User: The site on this HicB family protein mixes acidic side chains, exposed strands and a partly greasy helix. How can a minibinder satisfy charge, backbone hydrogen bonding and packing at once?

The target is: MKMKTNDAFDGFTIELFKDTDGDWLARFEELPNVSAFGNSPEKALQELQQAWTLMKESYISHNQSIPLAPSRKEYSGQFNVRVDKRVHRALVLEALRAKISLNALVSQKLTLSVNNEKSSYSS

The starting binder is: SDKKITKELREELEELEKDMNKLMAEYRKTGVMPRHDVLFAAGMLLSLLDLNDHPEATRKIGVLFRKAMKPDADLDEIHKEILKLVKEVLKL

Backbone model:
Amino acid sequence: MKMKTNDAFDGFTIELFKDTDGDWLARFEELPNVSAFGNSPEKALQELQQAWTLMKESYISHNQSIPLAPSRKEYSGQFNVRVDKRVHRALVLEALRAKISLNALVSQKLTLSVNNEKSSYSS
Amino acid sequence: SDKKITKELREELEELEKDMNKLMAEYRKTGVMPRHDVLFAAGMLLSLLDLNDHPEATRKIGVLFRKAMKPDADLDEIHKEILKLVKEVLKL
Repeated sequence: MKMKTNDAFDGFTIELFKDTDGDWLARFEELPNVSAFGNSPEKALQELQQAWTLMKESYISHNQSIPLAPSRKEYSGQFNVRVDKRVHRALVLEALRAKISLNALVSQKLTLSVNNEKSSYSS
Repeated sequence: SDKKITKELREELEELEKDMNKLMAEYRKTGVMPRHDVLFAAGMLLSLLDLNDHPEATRKIGVLFRKAMKPDADLDEIHKEILKLVKEVLKL
């Protein structure tokens, strides 16, 4: 079971698991090393929040960066990829036909792909 | 009682053991294992275990996790206790 979080967990997604003995494990999906155990879902979440607070305090006291949830990282919008040569050629030719730059074409395709994923429940 | 571990779990535990030993060697220079590294190790071990397949190991890691959250915790000793538990699970 996955839960949306408020800011108490700094943007990490919380997973909750119940075992057959009725005990609960709570953890960050994106960083499962951050986890806690409790005898109820509420207690497991309380323990997780406490553990995360102590970890953040420890990072700070040791002059180390606190891990960021992927949803909260800053992104420049620039990155490098390697693709199959045939894909590269196809994209260059398509951009030429459309009279736009390769970057513009790729940006449009990536934007469409990301938006389609958000609507993955549609037919 | 705790079940036999799979090859896949064994490989993950061996990597965790390797990482924990590396951290211990790195922190010998500073003398103190940071709480975030101890909690991280406990959390990683806990995340690798199936609550239904390894109830004894899960209970033991829960005790060590709570010990590591105390303000006066002996973090170097607790890290070693977690490593010992990793080695015990590897024998399953």

Model: Comparing each variant with the baseline, the best design so far, shows what each patch prefers. All structures and binding changes here are computed predictions, not observations.

User: With lysine in place of Gly62, in the binder's third helix, how does binding compare with the start?

Model: It is predicted to be far better. Glycine has no lasting contact, whereas lysine forms salt bridges with target Asp19 and Asp23 and lies against Phe37. Its long stem and positive tip probably suit an aromatic ring flanked by acids. This becomes the baseline.

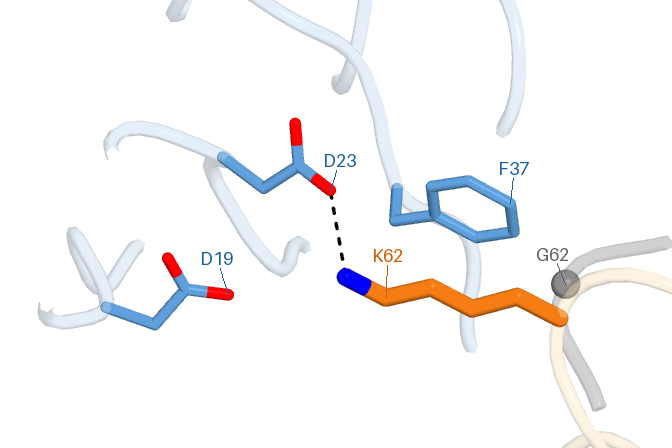
Lysine (orange) in place of Gly62 (gray), with target Asp19, Asp23 and Phe37 in blue. In every panel, a dashed line is a polar contact in that particular model; the text counts only contacts that most of the models share.

User: Does aspartate in place of Leu39, in the second helix, undermine the baseline?

Model: Yes, severely, in the prediction. Leucine rests on target Met55, and the variant cannot be placed reliably. A charge is probably unwelcome on this greasy patch.

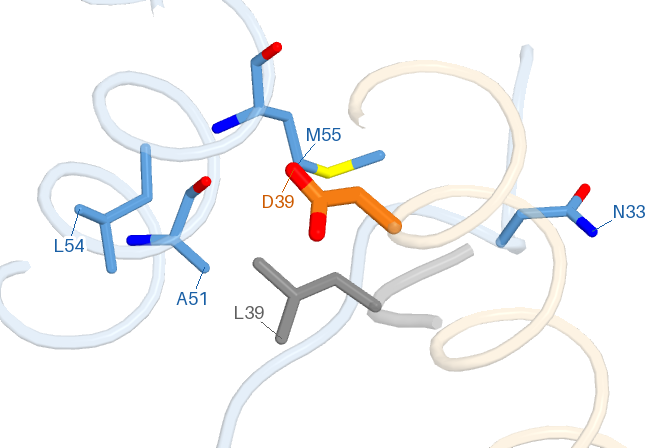
Aspartate in place of Leu39, overlaid on the earlier pose, with target Asn33, Ala51, Leu54 and Met55.

User: Would isoleucine in place of Leu39 be an upgrade?

Model: No, a large predicted downgrade. Isoleucine touches target Leu54 as well as Met55, but binder Ser47 loses its backbone hydrogen bond to target Arg27. Shape seems to matter here alongside greasiness.

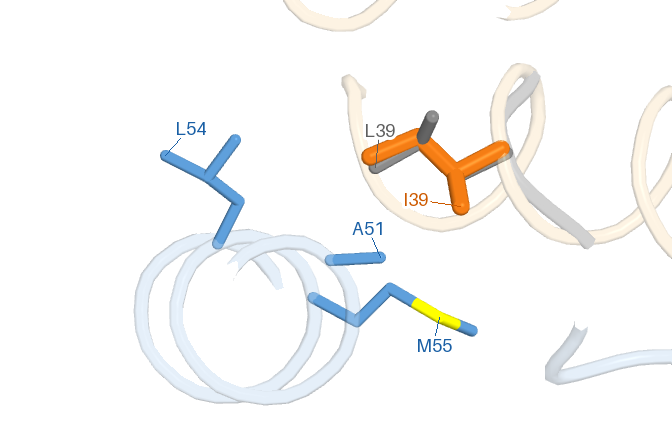
Isoleucine in place of Leu39, with target Ala51, Leu54 and Met55.

User: How does the binder fare with glutamate in place of Tyr27, in the first helix, plus glutamine in place of Lys62?

Model: Modelled binding is far worse. Tyrosine's hydrogen bond to target Gln64 and lysine's salt bridges vanish, and neither replacement holds a contact. The pose shifts, and binder Arg35 leaves target Leu54. This round cannot apportion blame between the substitutions.

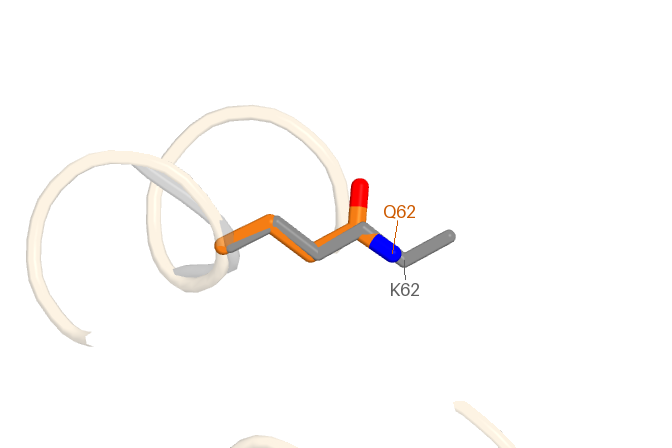
Glutamine in place of Lys62, with the old binder overlaid on the new pose.

User: Does valine in place of Ser47, in the second helix, set the baseline back?

Model: Yes, predicted binding weakens. Valine sits against target Arg27 and Pro32 but loses serine's hydrogen bonds to Arg27. Binder Asp50 also comes close to the like-charged target Asp19. Both changes may contribute.

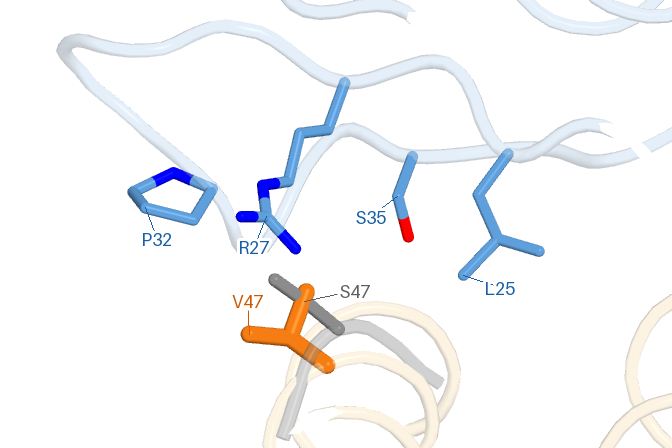
Valine in place of Ser47, with target Leu25, Arg27, Pro32 and Ser35.

User: Suppose phenylalanine goes in place of Lys62. Is that an upgrade?

Model: No, a steep computed downgrade. The ring still meets target Phe37 but cannot pair with Asp19 or Asp23, and binder Phe65 and Arg66 lose touch with Phe37. Packing apparently cannot replace the charge.

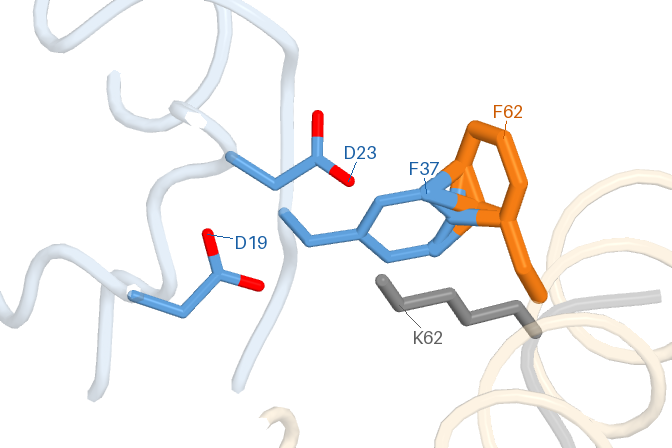
Phenylalanine in place of Lys62, with target Asp19, Asp23 and Phe37.

User: How does methionine in place of Lys62 compare?

Model: It is expected to bind far worse. No dependable pose emerges, so its contacts are unknown. Methionine has much of lysine's reach without the charge, which again suggests that the salt bridges matter.

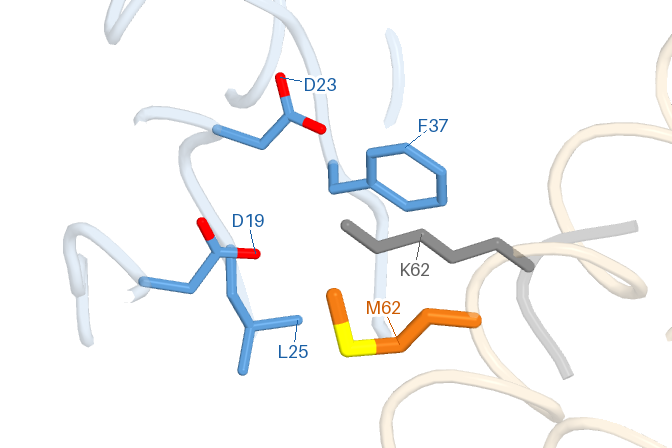
Methionine in place of Lys62, with target Asp19, Asp23, Leu25 and Phe37.

User: Does serine in place of Gly43, in the second helix, undermine binding?

Model: Yes, the predicted loss is large. Glycine's backbone hydrogen bond to target Ser35 gives way to contact with Asn33. New salt bridges appear elsewhere, but binder Tyr27 loses target Gln64, and binder Phe40 loses target Leu31 and Met55. Even a small side chain may crowd this spot.

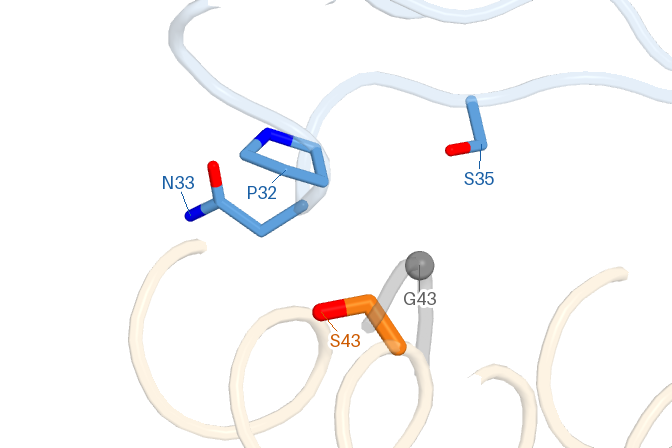
Serine in place of Gly43, with target Pro32, Asn33 and Ser35.

User: Would tryptophan in place of Met69, in the third helix, be a step up?

Model: No, a big step down in predicted binding. Methionine nestles against target Gln50, Ala51 and Leu54, while the variant has no trustworthy placement. The rigid double ring may be too bulky for that helix surface.

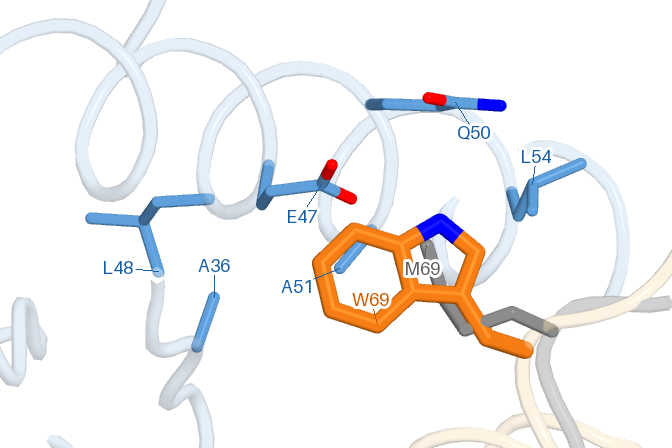
Tryptophan in place of Met69, with target residues including Gln50, Ala51 and Leu54.

User: With serine in place of Phe40, in the second helix, how does binding compare?

Model: It is predicted to be better. Phenylalanine contacts target Leu31, Asn33 and Met55; serine keeps only Asn33 but hydrogen-bonds to it. A small polar partner seems to suit that amide. Ser40 joins the baseline.

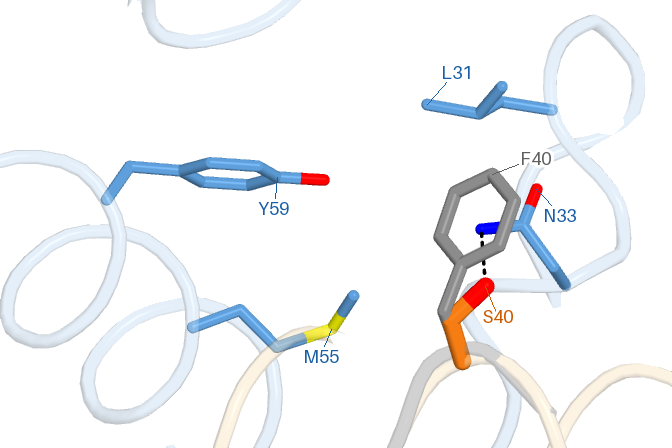
Serine in place of Phe40, with target Leu31, Asn33, Met55 and Tyr59.

User: Does leucine in place of Asp76, in the fourth helix, undercut the baseline?

Model: No, it keeps pace in the prediction. Neither residue makes lasting contact with the target, and the baseline stands.

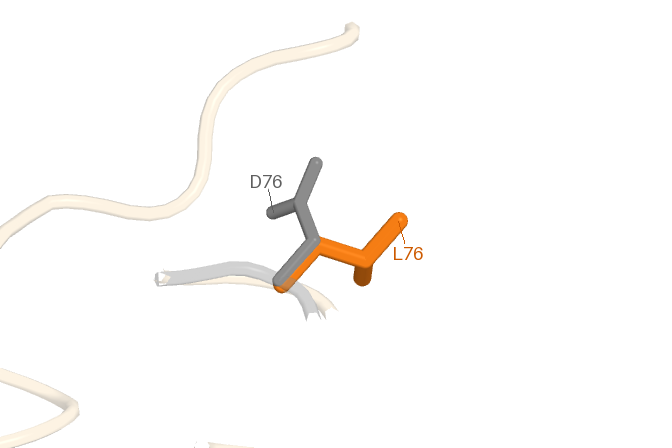
Leucine in place of Asp76, with no target residue near enough to show.

User: Would valine in place of Asp50, in the second helix, together with leucine in place of Asp76 be an upgrade?

Model: Yes, a predicted upgrade. Asp50 has no steady partner, whereas valine packs against target Asp19 and Leu25. Leu76 stays out of contact and is neutral alone, so valine probably deserves the credit, adding packing and removing an acid near an acid. Both substitutions carry forward.

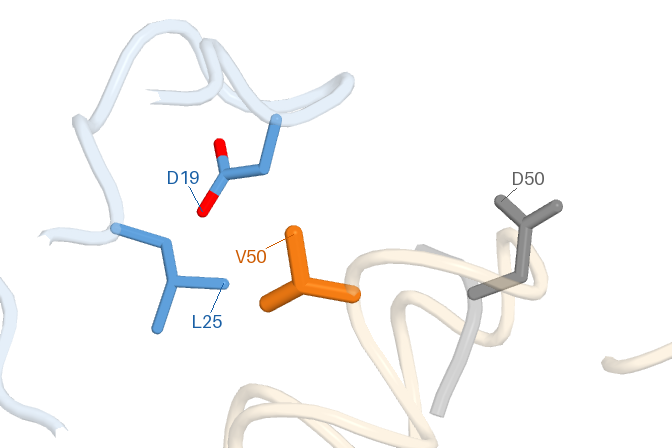
Valine in place of Asp50, with target Asp19 and Leu25.

User: How does tyrosine in place of Phe65, in the third helix, compare?

Model: Computed binding is comparable. Both rings cover target Ser35, Ala36 and Phe37. Tyrosine adds a hydrogen bond to the Ser35 backbone, perhaps only repaying the cost of taking its hydroxyl out of water. Phe65 stays.

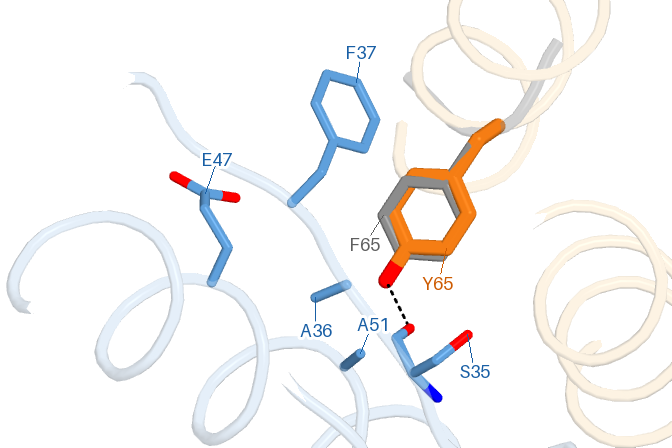
Tyrosine in place of Phe65, with target residues including Ser35, Ala36 and Phe37.

User: Does proline in place of Leu39 undermine the baseline?

Model: Yes, modelled binding falls. Proline gives up target Met55 and only grazes Asn33 and Leu54, while binder His36 loses target His62. It probably fills leucine's space poorly and may strain the helix.

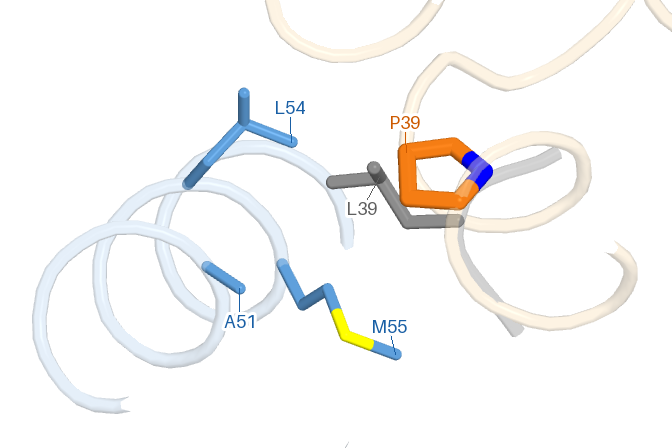
Proline in place of Leu39, with target Ala51, Leu54 and Met55.

User: Would leucine in place of Lys62 be an improvement?

Model: No, a predicted downgrade. Leucine keeps target Phe37 but forfeits the bridges to Asp19 and Asp23, and binder Arg59 loses its bridge to target Asp21. Packing gained elsewhere apparently does not compensate.

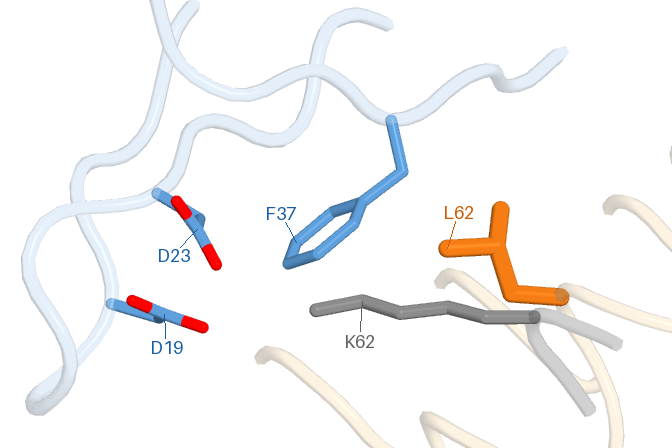
Leucine in place of Lys62, with target Asp19, Asp23 and Phe37.

User: With tyrosine in place of His36, in the second helix, how does the binder fare?

Model: It is expected to bind about as well. Tyrosine keeps the backbone hydrogen bond to target Ser58 and the packing with Tyr59 and His62. It loses Met55 and the side-chain hydrogen bonds to Ser58 and Gln64, but leans on Gln64, possibly an even trade. His36 stays.

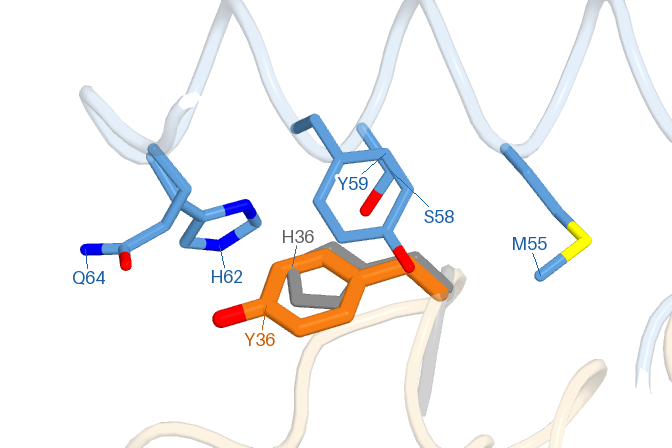
Tyrosine in place of His36, with target Met55, Ser58, Tyr59, His62 and Gln64.

User: Does asparagine in place of Gly43 set binding back?

Model: Yes, it is predicted to. Asparagine retains the backbone bond to target Ser35 and adds hydrogen bonds to the Asn33 and Ser35 backbones, though binder Phe65 loses Ser35. These contacts do not readily explain the decline; crowding is one possibility.

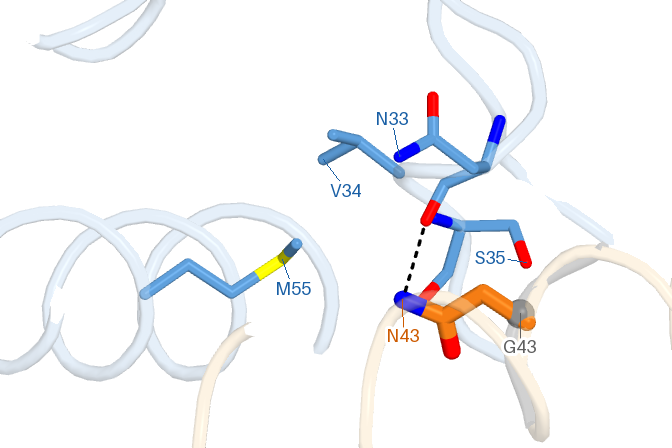
Asparagine in place of Gly43, with target Asn33, Val34, Ser35 and Met55.

User: Which design is best overall?

Model: The one with serine in place of Phe40, valine in place of Asp50, lysine in place of Gly62 and leucine in place of Asp76. It is predicted to bind far better than the start, with a confidently modelled interface.

Its sequence is: SDKKITKELREELEELEKDMNKLMAEYRKTGVMPRHDVLSAAGMLLSLLVLNDHPEATRKIKVLFRKAMKPDADLLEIHKEILKLVKEVLKL

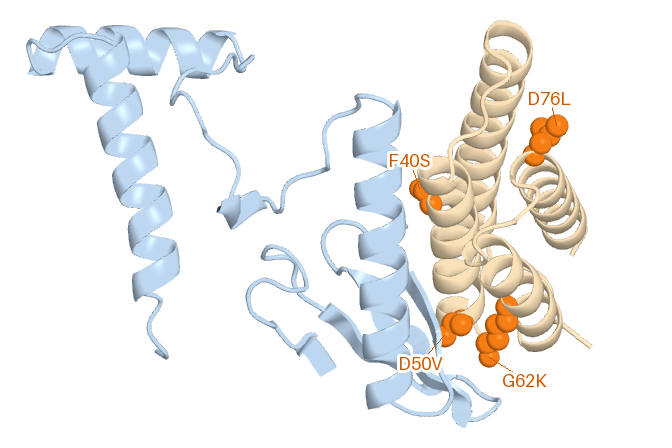
The final complex, with the target pale blue, the binder pale orange and side chains differing from the start as orange spheres.

User: What does this target want from a binder?

Model: The predictions favor lysine at binder position 62, reaching target Asp19 and Asp23 beside Phe37. They also favor a small hydrogen-bonding residue at 40 for target Asn33, serine at 47 for target Arg27, and probably a compact nonpolar residue at 50 for target Leu25.

Packing rests on binder Leu39 against target Met55, flexible binder Met69 against the same helix, and phenylalanine or tyrosine at 65 over target Ser35 to Phe37. Histidine or tyrosine serves at 36, by target Ser58 and Tyr59.

The predictions argue against an uncharged residue at 62, a side chain at 43, tryptophan's bulk at 69, and an acid, beta-branching or proline at 39.